Engineer: A phenylalanine on a target helix, flanked by lysine and arginine, sits at the center of this site. The target is UPF0102 protein KKF03_03970 from a Patescibacteria bacterium, and the binder is a 66-residue minibinder.

Target: MNVPRESNLANSKKQKSPAPHMQVGMDGEAVALEYIRLLGYKLYAQNVRLGHNEIDIIAFDPENRILVFIEVKSLKKSFGDYSPLANFTHFKKKKLFRAVRKWVAKNEYEEGYRVDLICVVGGKVSEHFKAITFE

Starting binder: ETRAELEEALAEDIRIAERLRARIERLERGGPPGMSPEERRRRIAQSRAHLAMVRQFIAMTRRELQ

The two are predicted to dock like this:
Amino acid sequence: MNVPRESNLANSKKQKSPAPHMQVGMDGEAVALEYIRLLGYKLYAQNVRLGHNEIDIIAFDPENRILVFIEVKSLKKSFGDYSPLANFTHFKKKKLFRAVRKWVAKNEYEEGYRVDLICVVGGKVSEHFKAITFE
Amino acid sequence: ETRAELEEALAEDIRIAERLRARIERLERGGPPGMSPEERRRRIAQSRAHLAMVRQFIAMTRRELQ
């Protein structure tokens, strides 16, 4: 039983469990992590900081053999006309895409990759937008 | 970021995009001898995903240079 634990695979950012004092809400990033694990993605890193920019999750999709840079957006409840993609502002996209560009350059990564948005509502993944674009 | 740094990043990304297009074209023509059809399809998909991202970076840098 020498396989690394799931928590050890996210070693770029080791965190304690959230304090139990307010367990009414769900940690959106934790929900997204479980979701991608069930999809069969392999977690590569969490909460990667690159200067003033941050990437929430970096995971590997083994079926397509590409890296997936994931932004997580969480809400307590869904609003009828709310569009998560429309609320992902140009400014926020720019910061995310700059972080991805920096990561790819720093790590000299030369294979395929994409950027995804995972929306968490009420402790569950409500939508997974694959391969979002800057424009 | 200075204008010179943005122009350098743009030129580099354009060169990367050109290499990726050429790779895709070679793979679409059949790829190297001995590559299985499944491996060839996978490499095309990976290269297309990479090219799509590089094109997003090019667009982003061009807007910053305006």
């Amino acid at each position: 039983m020498n396989v690394p634990r799931e928590s050890n695979l996210a070693n770029s950012k080791k965190q304690k469990s959230p304090a139990p004092h307010m367990q009414v809400g769900m940690d959106g990033e934790a929900v997204a992590l479980e979701y991608i694990r069930l999809l069969g993605y392999k977690l590569y890193a969490q909460n990667v900081r690159l200067g003033h920019n941050e990437i929430d999750i970096i995971a590997f999709d083994p079926e397509n053999r590409i890296l997936v840079f994931i932004e997580v957006k969480s809400l307590k409840k869904s609003f009828g006309d709310y569009s998560p993609l429309a609320n992902f502002t140009h400014f926020k996209k720019k910061k995310l895409f700059r972080a991805v560009r920096k990561w790819v350059a720093k790590n000299e990564y030369e294979e395929g990759y994409r950027v995804d948005l995972i929306c968490v509502v009420g402790g569950k993944v409500s939508e997974h937008f694959k391969a979002i674009t800057f424009e | 970021e200075t204008r010179a740094e943005l122009e350098e990043a743009l030129a580099e990304d354009i060169r990367i995009a050109e290499r990726l297009r050429a790779r895709i074209e070679r793979l679409e023509r059949g790829g190297p001898p001995g590559m299985s059809p499944e491996e060839r399809r996978r490499r095309i998909a990976q290269s297309r995903a990479h090219l799509a991202m590089v094109r997003q970076f090019i667009a982003m840098t061009r807007r910053e240079l305006q």

Analyst: All structures and binding effects here are computed, and none has been checked by experiment. That phenylalanine is F97, and the binder's second helix surrounds it with M53, Q56, F57 and M60. Each design is compared with the parent sequence, the best binder up to that point.

Engineer: What happens with R23→W and F57→I in the binder?

Analyst: The design ranks far lower, with no reliable binding mode. Binder F57 lies against target F97, V100, R101 and Y113, while R23, on the first helix, only grazes target E110. Isoleucine may fill the ring's space poorly, though neither substitution is isolated.

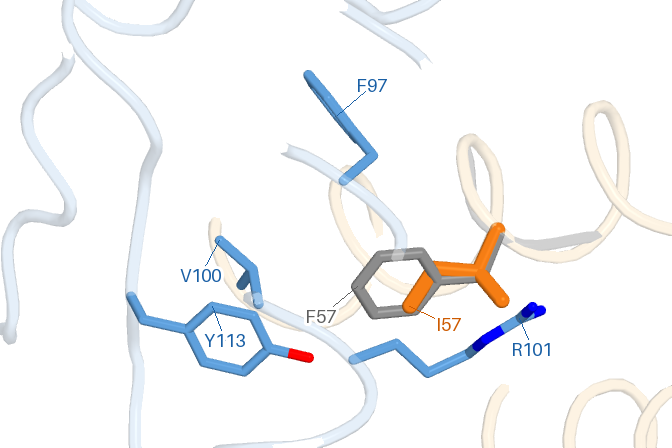
F57→I overlaid on the parent pose, with the old side chain gray, the new one orange, and target F97, V100, R101 and Y113 blue. The close-ups each come from a single predicted structure, whose polar contacts are dashed; the text follows the consensus of the predictions, so the two can differ.

Engineer: And M53→I with T61→E?

Analyst: That is a large predicted loss, and the binder's placement becomes uncertain. M53 nestles among target F97, Y113, R114 and V115, and T61 hydrogen-bonds to target R101. Branched isoleucine may lack methionine's reach, or glutamate may be too long to replace threonine.

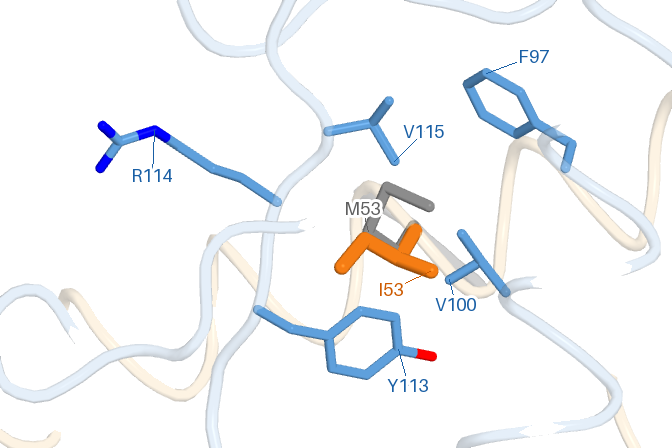
M53→I overlaid on the parent pose, near target F97, Y113, R114 and V115.

Engineer: What about M60→D and E64→D?

Analyst: They are expected to reduce affinity sharply, and no convincing complex emerges. M60 rests against target K94, F97, R98 and F134, while E64 forms a salt bridge with target R98. Putting a charge against those aromatic rings is a plausible cost.

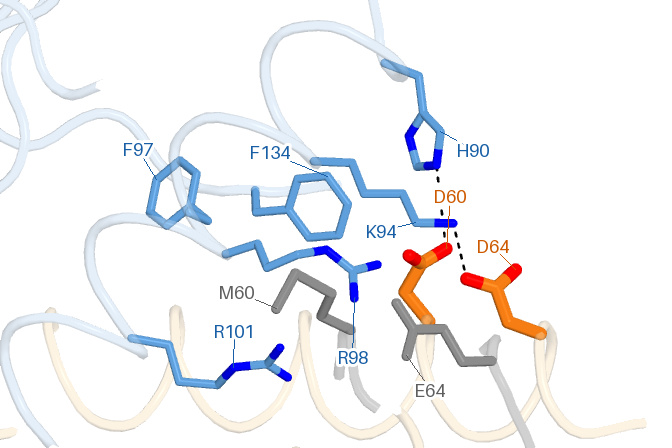
M60→D and E64→D beside target K94, F97, R98 and F134.

Engineer: How do R23→Y and Q56→N fare?

Analyst: The pair is computed to be strongly unfavorable, leaving the binding mode unresolved. Q56 touches target F97 and T133 and hydrogen-bonds to the F134 backbone. Asparagine keeps the amide on a shorter arm and R23 is peripheral, so the contacts offer no clear explanation.

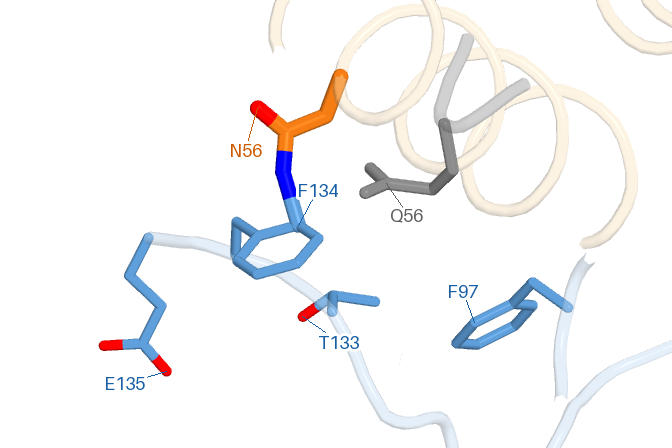
Q56→N beside target F97, T133 and F134.

Engineer: Suppose the substitutions are H50→E and F57→Y.

Analyst: They are predicted to diminish binding greatly, with no dependable placement. H50 contacts target E110, E111 and Y113 and hydrogen-bonds to the E111 backbone. Glutamate could be repelled by that acidic loop, and tyrosine's hydroxyl could crowd the space around binder position 57.

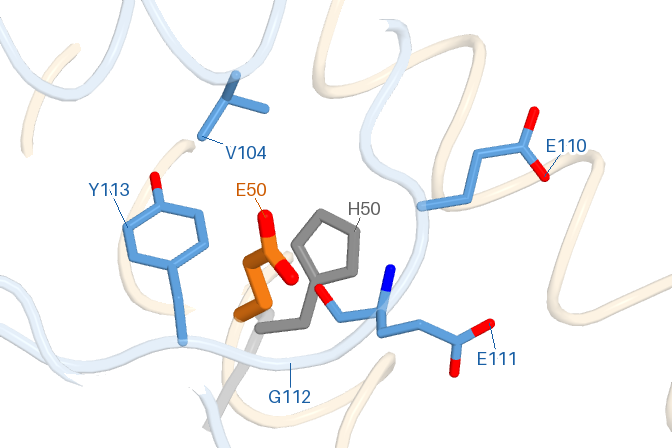
H50→E beside target E110, E111 and Y113.

Engineer: What do F57→W and R63→H do?

Analyst: This design ranks much lower and has no trustworthy pose. Tryptophan may be too bulky between target F97 and Y113, while histidine, short and mostly neutral, probably cannot keep R63's salt bridge to target E135.

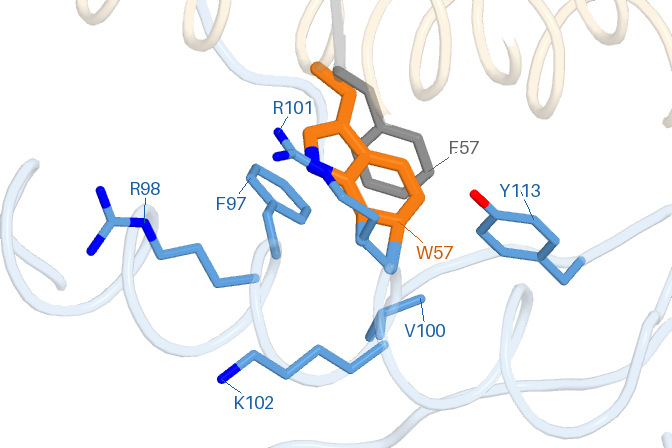
F57→W among target F97, V100, R101 and Y113.

Engineer: And E1→A with A59→K?

Analyst: That is a predicted gain, and the design becomes the parent sequence. E1, at the binder's tip, brushes target R98 and R101, whereas alanine makes no lasting contact. Position 59, on the second helix, only grazes target E135 before and after. These contacts do not explain the gain.

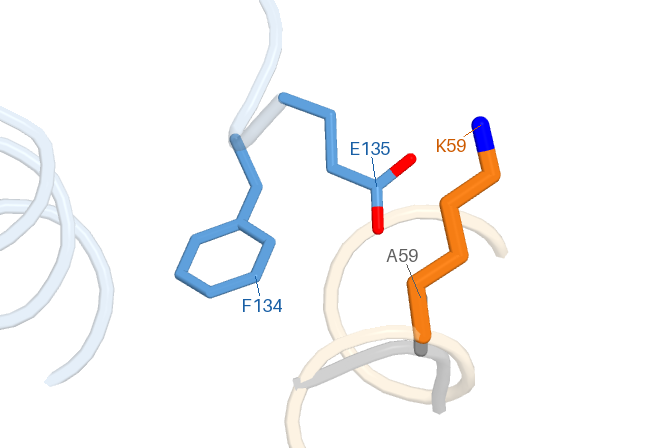
A59→K beside target F134 and E135.

Engineer: What about Q56→N and R63→E?

Analyst: They are predicted to boost binding greatly, and both carry forward. N56 keeps glutamine's packing and its hydrogen bond to the target F134 backbone. Binder position 63 stays against F134 but trades its salt bridge with target E135 for one with K94, adding a hydrogen bond to target H90. That new pairing may explain the gain, although its effect is not separated from asparagine's. Meanwhile, binder H50 loses its contact with target E110 and its bond to E111.

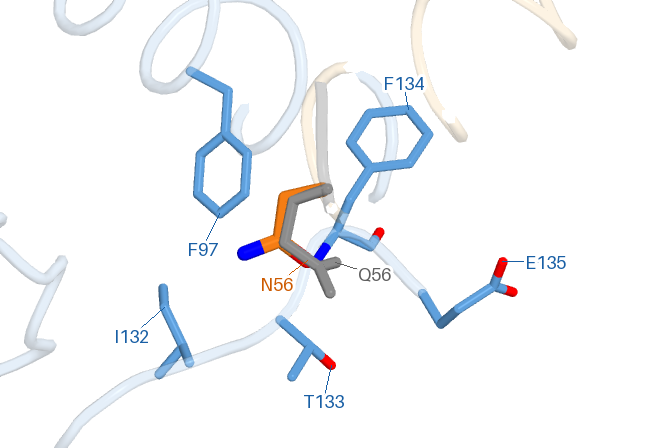
Q56→N near target F97, T133, F134 and E135.

Engineer: How about F57→E with E64→I?

Analyst: The predicted loss is large, with no credible docking. Glutamate removes the ring lying against target F97, R101 and Y113, and isoleucine cannot form E64's salt bridge with target R98. Either could be responsible.

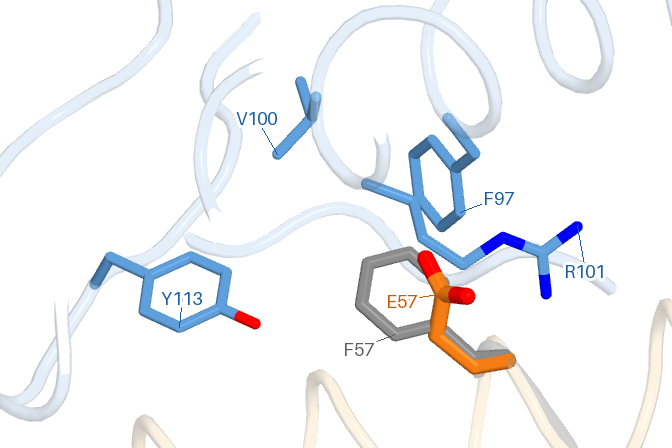
F57→E overlaid on the parent pose, near target F97, R101 and Y113.

Engineer: What follows from A49→Y and N56→E?

Analyst: The design ranks far lower. Where alanine hardly reaches the target, Y49 meets Y113, R114 and A131 and hydrogen-bonds to the V115 and I132 backbones. But the binder shifts: E56 lacks the bond to target F134, and M53 leaves target R114 and V115. The added contacts apparently cannot offset a disturbed center.

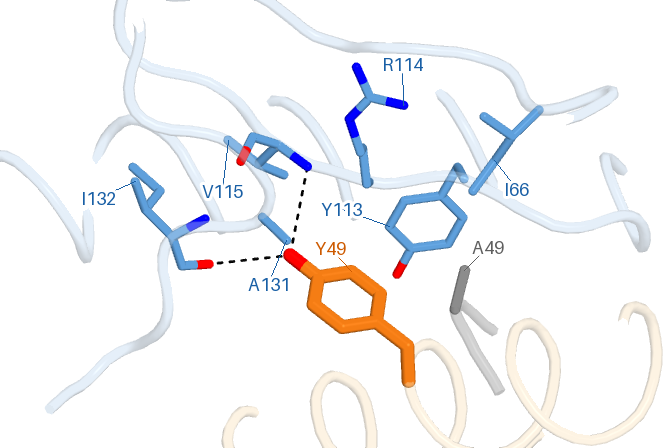
A49→Y beside target Y113, R114, V115, A131 and I132.

Engineer: And K59→A with E64→D?

Analyst: The pair is expected to enhance affinity and enters the parent sequence. K59 touches target E135, and the restored alanine touches F134 as well. E64 pairs with target R98, while the shorter D64 bridges both K94 and R98, which may suit this basic patch better. Like Q56→N, E64→D appears in both a loss and a gain, so the accompanying sequence matters.

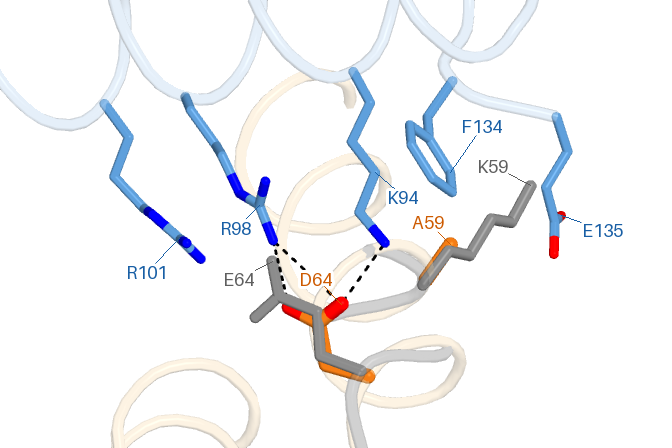
E64→D and K59→A near target K94, R98, F134 and E135.

Engineer: What do Q46→Y and D64→N give?

Analyst: They are computed to be highly unfavorable, with no settled pose. Tyrosine replaces the amide that hydrogen-bonds to the target R65 backbone, and asparagine removes the charge paired with target K94 and R98. Both ends of the interface may suffer.

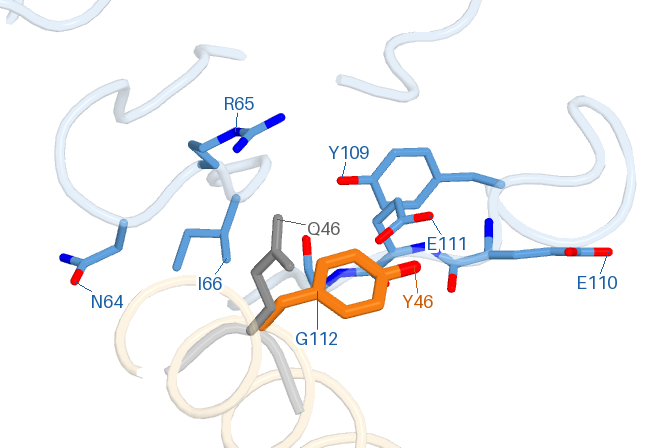
Q46→Y overlaid on the parent pose, near target N64, R65 and I66.

Engineer: How do R42→E and H50→M compare?

Analyst: They rank far lower, and the complex is no longer well defined. R42 sits near the like charge of target R65, so glutamate would seem suitable there. Losing H50's ring against target Y113 may be the cost, but the cause remains open.

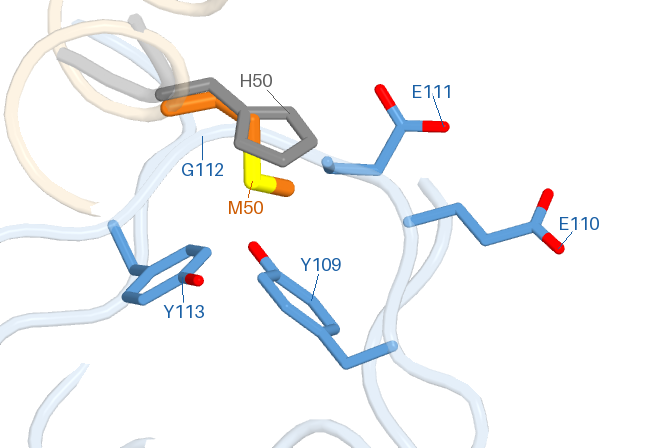
H50→M overlaid on the parent pose, near target E110, E111 and Y113.

Engineer: What about A45→V and A49→K?

Analyst: They are predicted to diminish binding. Valine makes less contact with target N64 than alanine does, while K49 rests on target I66, which A49 only skims. Binder H50 also gains contact with target E111. A charged side chain may suit nonpolar I66 poorly.

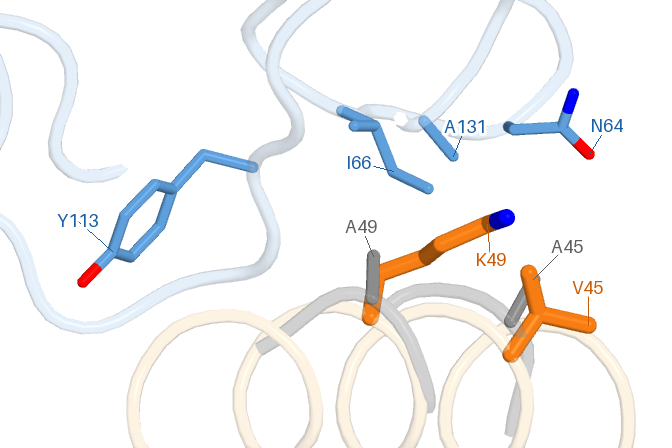
A49→K and A45→V beside target N64, I66 and Y113.

Engineer: And R41→L with R42→L?

Analyst: The pair is computed to be roughly neutral, so the parent sequence stays. Position 41 loses a glancing contact with target E63. L42 still touches target R65, now without the like charge, and also meets target N64. This edge seems tolerant of leucine.

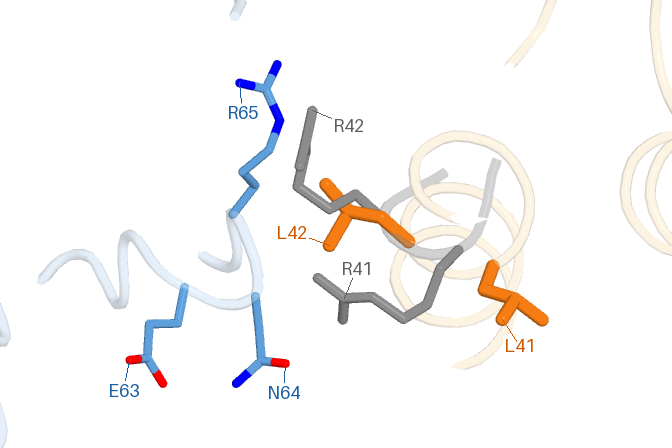
R42→L and R41→L beside target E63, N64 and R65.

Engineer: What happens with N56→S and M60→D?

Analyst: That is a large predicted loss, and the binder has no clear position on the target. Serine may be too short to keep N56's hydrogen bond to the target F134 backbone. Aspartate replaces the methionine lying against target K94, F97, R98 and F134. Both designs containing M60→D rank far lower, which suggests that nonpolar packing matters more here than a charge matching the nearby basic residues.

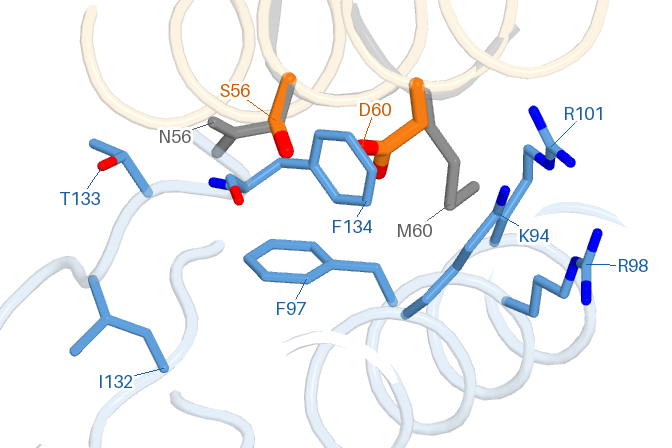
M60→D and N56→S overlaid on the parent pose, near target K94, F97, R98, T133 and F134.

Engineer: Which design is best overall?

Analyst: The one carrying E1→A, Q56→N, R63→E and E64→D, which ranks far higher than the start and has a confidently predicted interface.

Its sequence: ATRAELEEALAEDIRIAERLRARIERLERGGPPGMSPEERRRRIAQSRAHLAMVRNFIAMTREDLQ

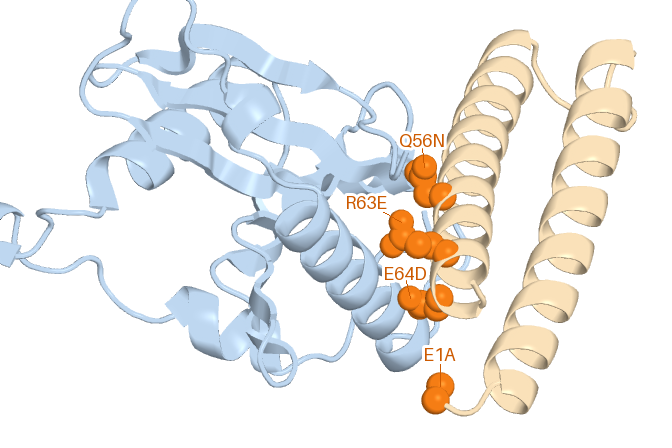
The whole final complex, with the target pale blue, the binder pale orange, and side chains that differ from the start as orange spheres.

Engineer: What does this target want from a binder?

Analyst: The predictions favor a helix with a nonpolar center: flexible M53 and M60 and aromatic F57 around target F97. Polar groups border it, with the Q46 and N56 amides bonding to the target backbone at R65 and F134, T61 bonding to target R101, and H50 resting on target Y113. Acidic E63 and D64 suit the target patch of H90, K94 and R98.

Because substitutions come in pairs, lessons about single positions are inferences. Still, the predictions favor keeping binder positions 45 and 49 small and 64 negatively charged, while avoiding reshaped side chains at 53 and 57 and acids at 50, 56, 57, 60 and 61.